The target was a STAS domain-containing protein from Pseudomonadota.

Target sequence: MVYGFLNAFWRHSRQFRTPPGVRSSMATPPIQSVALPRIVDLDALDALREALLDALHAGPVEISAAAVERMSTNGLFMLLSAAETARRAGSELSIVKTSDAVRAAIARLGLAEAFAPLSRDR

Starting nanobody sequence: EVQLVESGGGLVQPGGSLRLSCAASDYTFRSYVMGWYRQAPGKGREFVAAIPSSGTAFYADSVKGRFTISRDNSKNTVYLQMNSLRAEDTAVYYCAALDPSGYGPDYWGQGTQVTVSS

In silico complex, binder last:
């Protein structure tokens, strides 16, 4: 279940109220969606780290980077670190959408090979 | 202003080892992602390894298991231990400092030549 509440710059503070009788299955954890903010800078990173860790504890993670207009160096390495955490835990983390800004940042830092296994464009 | 000075390059036989060092001029090194890139003759500069301030290292697939990046914040120095060297590792190796709030490599060293040849 999506449980991490992100700071206001995370698009919106969405209060998720679980309806009665709707809960995560013990056998198949639901996919956790995390949307990256428009600006992934130093100010965003603590909240993003917490949201990613919470999501990884709840199930497989799908990240949307479609809204990203600026991606900092630490933002990219946080995504790689989260992917490594998922891999070591026997779970999955993928990036289901990207933006031109994210692709440019990956190319600028020479990280295309590192990010290729994570990409699942739809 | 951050200045980066690489050392430790040289000529080595295949299967040999080298340890590269990169000394930073400024204590702000501790907040930076430190990395190594290399450029072989006639090719573009490529990523080799990086170590953020958090300490989790990342490597290009071509060097995983052979190269180890580490950092010593007390000495403002980053290291690249290169083992089991191959001819394809021949390149100029560049130290890079990446501002965590920046958008790409912000500072480069002048490079140190590594040549792997019989």
């Amino acid at each position: 279940m999506v449980y991490g509440f992100l700071n206001a710059f995370w698009r919106h503070s969405r209060q998720f109220r679980t309806p009665p009788g709707v809960r995560s299955s013990m056998a198949t954890p639901p996919i956790q969606s995390v949307a990256l903010p428009r600006i992934v800078d130093l100010d965003a990173l603590d909240a993003l780290r917490e949201a990613l860790l919470d999501a990884l504890h709840a199930g497989p993670v799908e990240i949307s980077a479609a809204a990203v207009e600026r991606m900092s160096t630490n933002g990219l390495f946080m995504l790689l670190s989260a992917a490594e955490t998922a891999r070591r835990a026997g779970s999955e983390l993928s990036i289901v959408k990207t933006s031109d800004a994210v692709r440019a940042a990956i190319a600028r830092l020479g990280l295309a090979e590192a990010f290729a296994p994570l990409s699942r464009d739809r | 202003e951050v200045q980066l000075v690489e050392s430790g390059g040289g000529l080595v036989q295949p299967g040999g080892s080298l340890r590269l060092s990169c000394a930073a001029s400024d204590y702000t090194f501790r907040s930076y992602v430190m990395g190594w890139y290399r450029q072989a003759p006639g090719k573009g500069r490529e990523f080799v390894a990086a170590i953020p301030s958090s300490g989790t290292a990342f490597y290009a697939d071509s060097v995983k298991g052979r190269f180890t990046i580490s950092r010593d914040n007390s000495k403002n120095t980053v290291y690249l231990q290169m083992n089991s060297l191959r001819a394809e590792d021949t390149a100029v190796y560049y130290c890079a400092a990446l501002d965590p709030s920046g958008y790409g490599p912000d500072y480069w060293g002048q490079g140190t030549q590594v040549t792997v040849s019989s």

All structures and binding effects described here were computed, and none has been tested experimentally.

Round 1 introduced S54D in CDR2 and Y103E in CDR3 of the binder, which together were predicted to improve binding over the starting design. S54 had no stable contact, whereas D54 lay against target Y3 and N7 and hydrogen-bonded to the backbone of L6 and N7. E103 gave up the tyrosine's packing on target R70, M71 and S72, but kept a backbone hydrogen bond to R108 and added a salt bridge with it. Either carboxylate could have contributed. This design became the reference, the best so far, on which further replacements were made and judged.

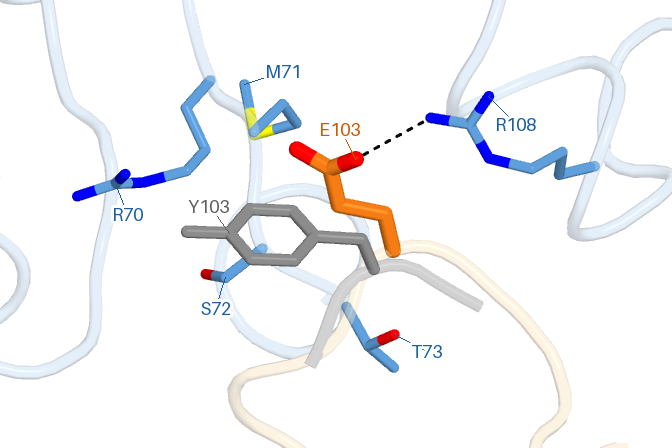
Binder Y103E, with the old side chain in gray, the new one in orange, and target R70, M71, S72, T73 and R108 in blue. The close-ups each come from a single predicted structure, whose polar contacts are dashed; the text follows the consensus of the predictions, so the two can differ.

Round 2 combined S31T in CDR1 with F58Y in CDR2, and predicted affinity decreased. Position 31 made no lasting contact in either form. Y58 kept the phenylalanine's packing on target F77 and L80 and also reached S81. Its hydroxyl may have suited this largely nonpolar patch poorly, although the contacts showed no clear defect.

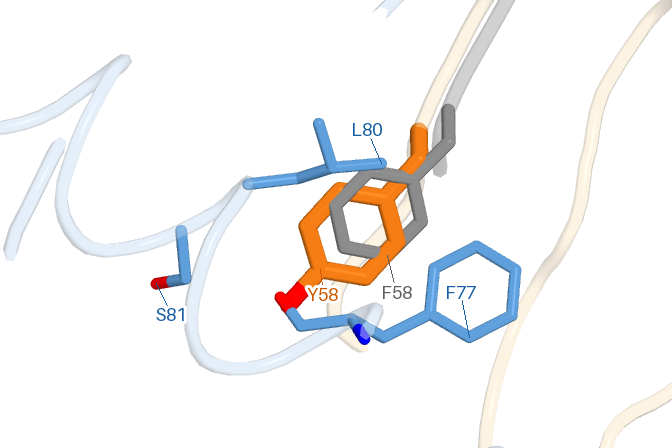
Binder F58Y beside target F77, L80 and S81.

In round 3, S53R in CDR2 and E103W were predicted to impair binding severely. S53 had no steady partner, while E103 had paired with target R108, a salt bridge that tryptophan cannot form. The variant could not be placed reliably on the target, so its new contacts were unknown.

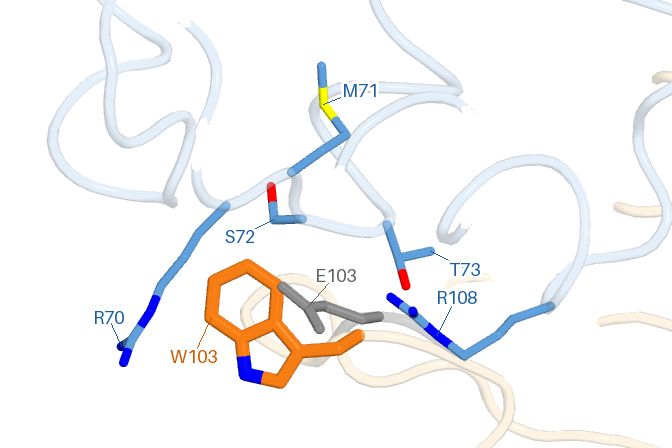
Binder E103W with target R70 to T73 and R108.

Round 4 tested E103V alone, and the variant was predicted to bind worse. Valine rested against target A105 and preserved the backbone hydrogen bond to R108, but the salt bridge was gone. In this reference, a small nonpolar contact apparently did not make up for the charge pair.

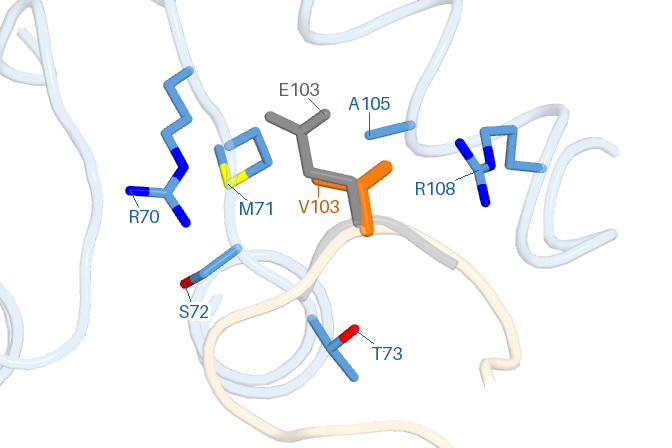
Binder E103V with target R70 to T73, A105 and R108.

Round 5 paired S31W with E103V, a combination predicted to be harmful. Even tryptophan found no consistent target contact from position 31. V103 packed against target A105 and R108 and kept its backbone hydrogen bond, again without the salt bridge. The outcome agreed with that of valine alone.

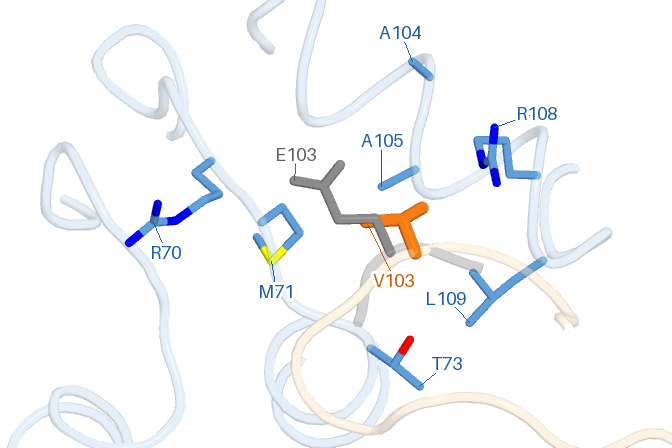
Binder E103V among target residues including A104, A105, R108 and L109.

With D54H and the CDR3 replacement G102R in round 6, predicted affinity decreased sharply. D54 had engaged target Y3, L6 and N7, and the G102 backbone had hydrogen-bonded to target T73. No dependable binding geometry emerged for the variant. Arginine may have crowded a close approach that glycine allowed, but its effect could not be separated from that of histidine.

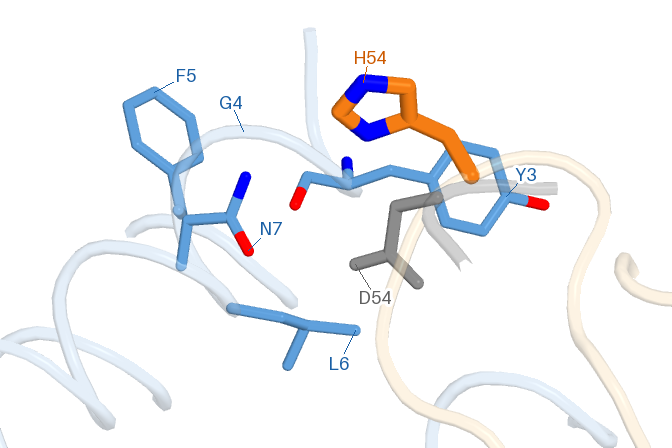
Binder D54H beside target Y3 to N7.

Round 7 introduced S53M and F58I, which were predicted to impair binding. Methionine, like serine, made no persistent contact, and I58 met the same target residues as phenylalanine, F77 and L80. The contacts did not explain the decline, and the round 1 design remained the reference.

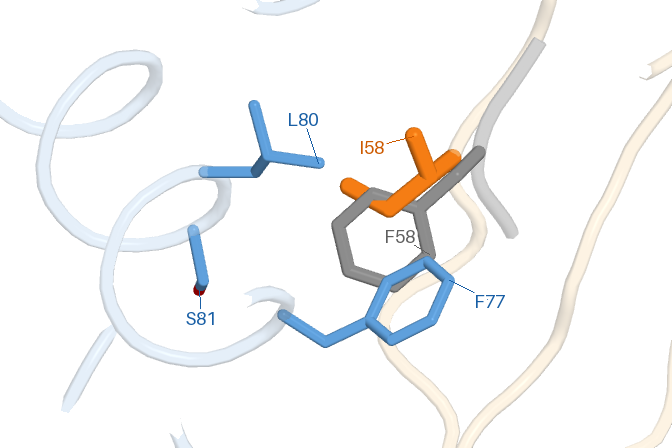
Binder F58I with target F77, L80 and S81.

In round 8, the CDR2 replacement P52L was predicted to be helpful. Proline had touched target L6 in the reference, whereas leucine packed against F5 and F77, and binder T56 also gained contact with F5. The longer, more flexible nonpolar side chain plausibly fitted these aromatic rings better. P52L was carried into the new reference.

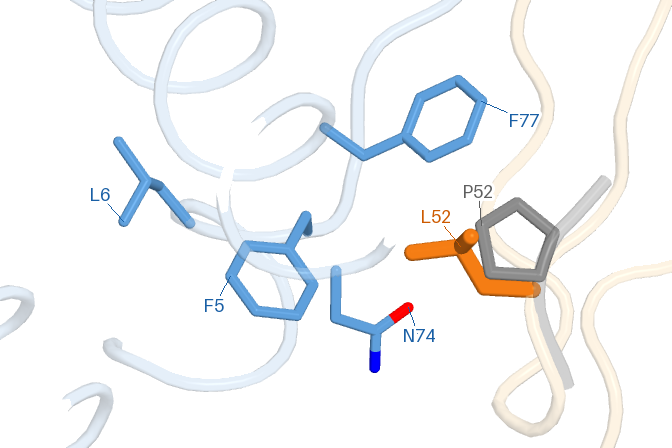
Binder P52L with target F5, L6, N74 and F77.

Round 9 placed L98H in CDR3, and predicted affinity decreased. Histidine still met target T73 and L109, but the binder shifted. Binder P100 lost its backbone hydrogen bonds with target T73 and N74, and binder T56 left target F5, although the backbone of binder G104 gained a bond to T73. A polar ring seemed a poor substitute for leucine at this partly hydrophobic site.

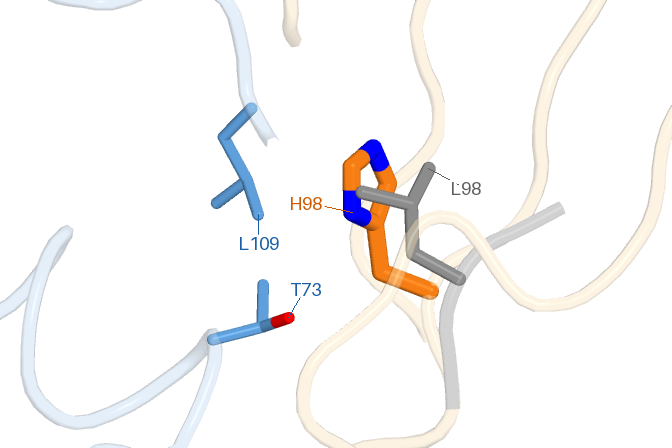
Binder L98H beside target T73 and L109.

The round 10 variant, carrying L98N and E103D, was predicted to bind far worse. Asparagine only grazed target T73 and L109, where leucine had packed. D103 retained the salt bridge and backbone hydrogen bond to target R108, but lacked the bridge to R70 that E103 made in this reference. Binder P100 also lost its hydrogen bond to target T73 and its packing on N74. Poorer nonpolar packing and the shorter reach of aspartate may both have loosened CDR3.

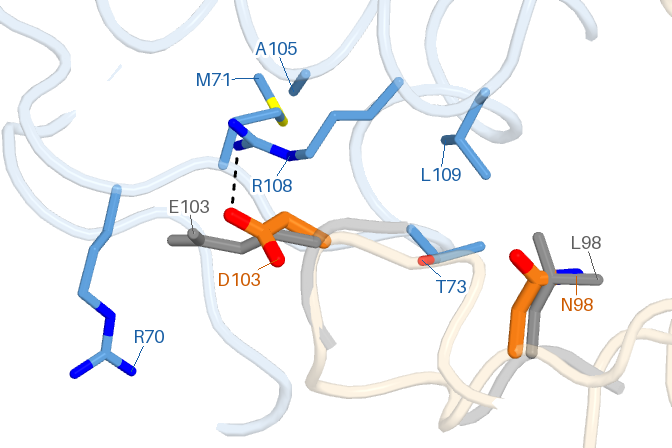
Binder L98N and E103D with target residues including R70, T73, R108 and L109.

In round 11, P100R in CDR3 was predicted to impair binding strongly. Arginine reached target L42 and kept the backbone hydrogen bond with T73, but lost proline's hydrogen bond and packing with N74. The binder moved, separating its F47, T56 and S101 from target G110, F5 and L42, respectively, while its G102 backbone gained a bond to target R108. Proline's rigid ring probably helped hold the loop in register with the target backbone.

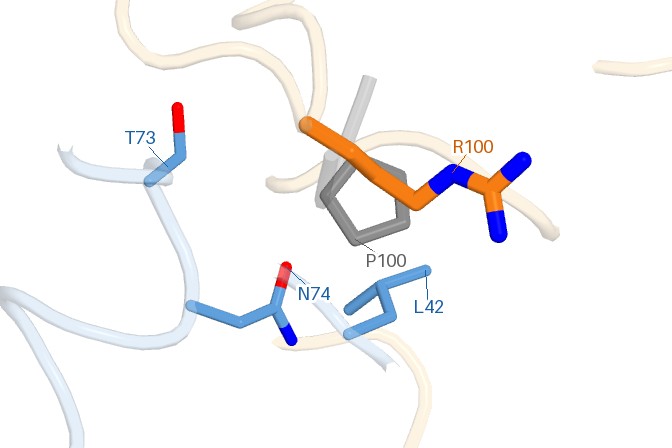
Binder P100R with target L42, T73 and N74.

Round 12 tested A57F in CDR2, which was predicted to be harmless but of no clear benefit. Alanine had no stable contact, and phenylalanine merely brushed target Y3, G4 and F5, while binder T56 lost its contact with F5. The exchange apparently gained little, and the replacement was not kept.

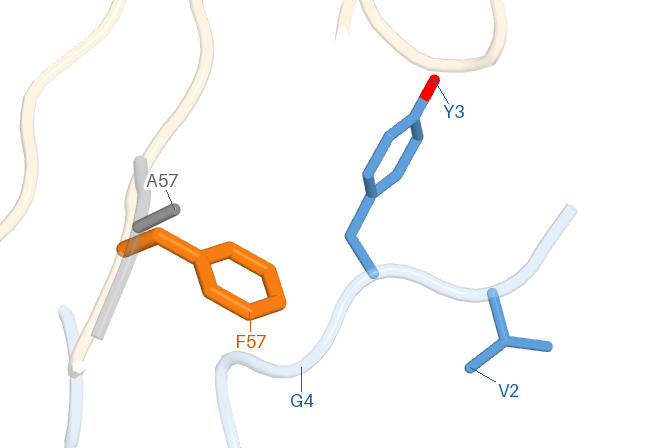
Binder A57F near target V2, Y3 and G4.

Round 13 combined F58V with E103P, and predicted affinity increased. Valine kept contact with target F77 and L80 and added S81. Proline packed against target R108, giving up the salt bridges to R70 and R108 and the backbone hydrogen bond. The binder shifted so that its F47 reached target F77 and its L52 reached target N74. In exchange, binder F47, T56 and L98 left target G110, F5 and T73, respectively, and binder E46 approached the similarly charged target E113. A smaller side chain at 58 and a stiffer CDR3 may have allowed a fit that outweighed the lost charge pairs, but neither replacement was isolated. Both entered the reference.

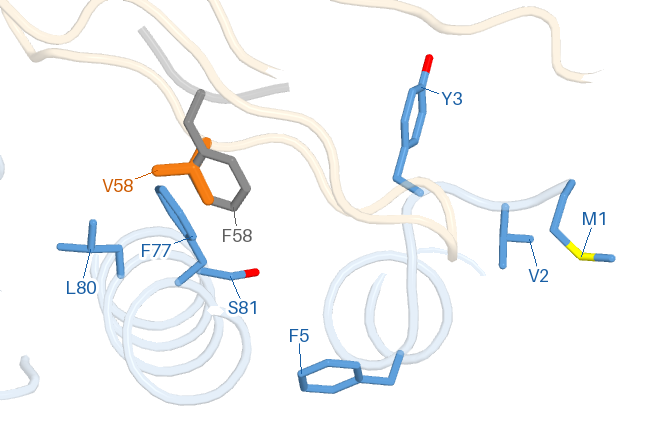
Binder F58V with target residues including F5, F77, L80 and S81.

In round 14, P100I and S101F in CDR3 were predicted to be harmful. Isoleucine packed against target L42 and N74 but kept only the T73 backbone hydrogen bond, losing the one with N74. F101 touched target L42 as serine had, and binder P103 lost contact with target R108. The result again suggested a structural role for P100, although phenylalanine may have shared the blame.

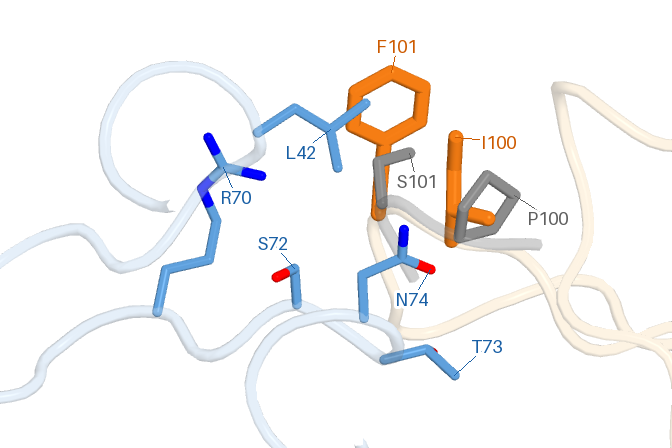
Binder P100I and S101F with target L42, R70, S72, T73 and N74.

Round 15 introduced T56D in CDR2, and the variant was predicted to bind worse. Threonine had only skimmed target S81, whereas aspartate hydrogen-bonded to it and lay against G4. Meanwhile, binder L52 lost contact with target N74. The new bond may not have repaid that loss and the cost of stripping water from a carboxylate.

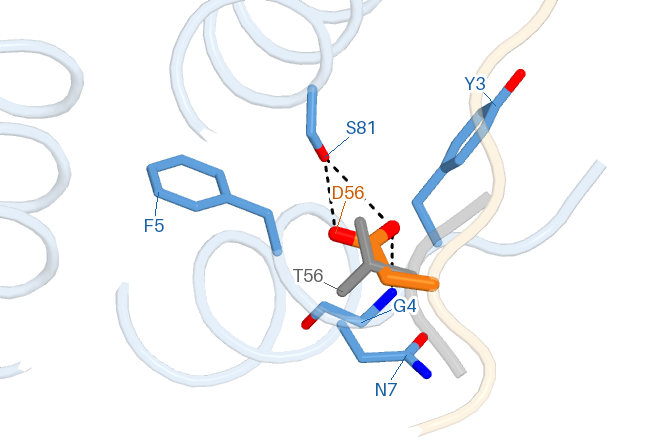
Binder T56D with target Y3, G4, F5, N7 and S81.

Round 16 made two CDR2 replacements, G55L and V58H, which were predicted to impair binding. Position 55 remained without a steady contact. Histidine kept valine's partners, target F77, L80 and S81, and added a hydrogen bond to S81. CDR3 gained contacts with target T73 and N74, and binder E46 moved away from target E113. However, binder L52 left target N74, and binder K64 lost its salt bridge with target E84. These losses may have outweighed the gains.

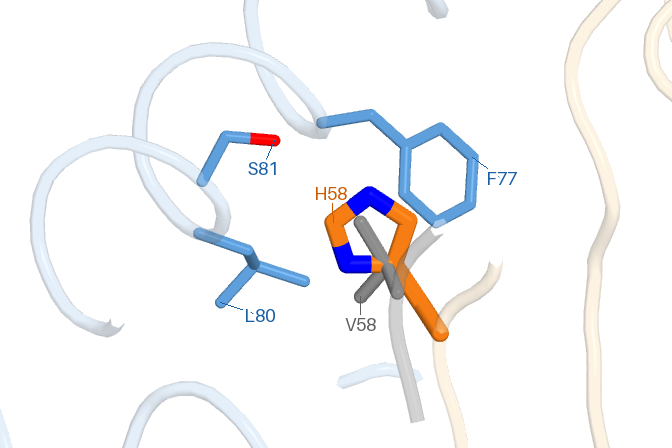
Binder V58H beside target F77, L80 and S81.

With D54E and P103R in round 17, predicted affinity was essentially unchanged. D54 no longer had a stable contact in this reference, and glutamate found none. R103 lost proline's packing on target R108 and sat near the positively charged R70. Binder P100 gained contact with target L42, while binder L52 lost target N74. The contacts did not show why these changes balanced, and the reference was retained.

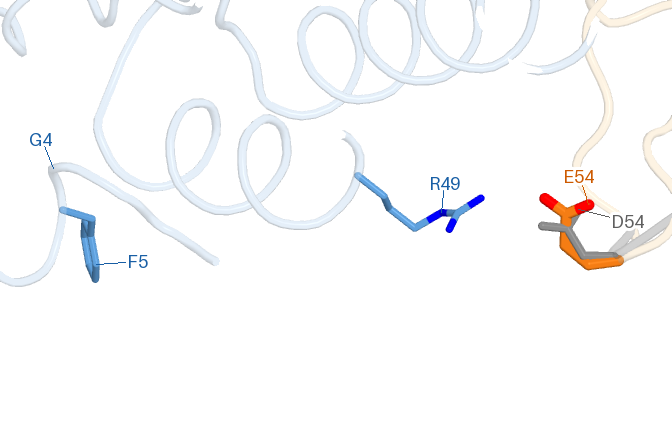
Binder D54E with target G4, F5 and R49.

The best design overall was that of round 13. It differed from the start by P52L, S54D, F58V and Y103P and was predicted to bind far better, with a confidently modeled interface.

Final nanobody sequence: EVQLVESGGGLVQPGGSLRLSCAASDYTFRSYVMGWYRQAPGKGREFVAAILSDGTAVYADSVKGRFTISRDNSKNTVYLQMNSLRAEDTAVYYCAALDPSGPGPDYWGQGTQVTVSS

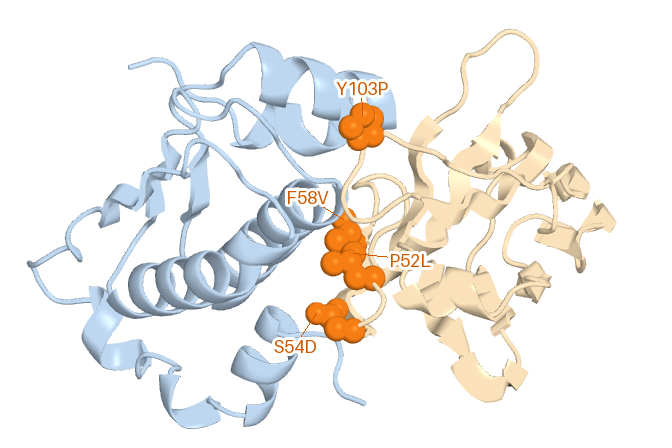
The final complex, with the target in pale blue, the binder in pale orange and the side chains that differ from the start as orange spheres.

Overall, the predictions favored a binder that covered two nonpolar areas of the target. Binder V33, F47, A50, L52, V58 and L98 surrounded target F77, while binder Y37, F47 and L98 covered target L109 and L111, with Y37 also hydrogen-bonding to the L109 backbone. Single replacements supported leucine at both 52 and 98. A small nonpolar residue at 58 was favored, although valine was tested only with P103. In CDR3, the predictions favored proline at 100, whose backbone bonded to target T73 and N74. Binder K64 and D106 supplied complementary charges to target E84 and R108. Position 103 depended on context: glutamate was preferred to valine, yet its salt bridges were dispensable once proline accompanied V58.

The predictions argued against polar residues at 98, replacing P100, and aspartate at 56. Less certainly, because these came in pairs, they also disfavored tyrosine, isoleucine or histidine at 58, arginine at 102 and tryptophan at 103. Extra bulk at 31, 53, 55 or 57 showed no benefit, and added hydrogen bonds to target S81 were not enough to raise predicted affinity.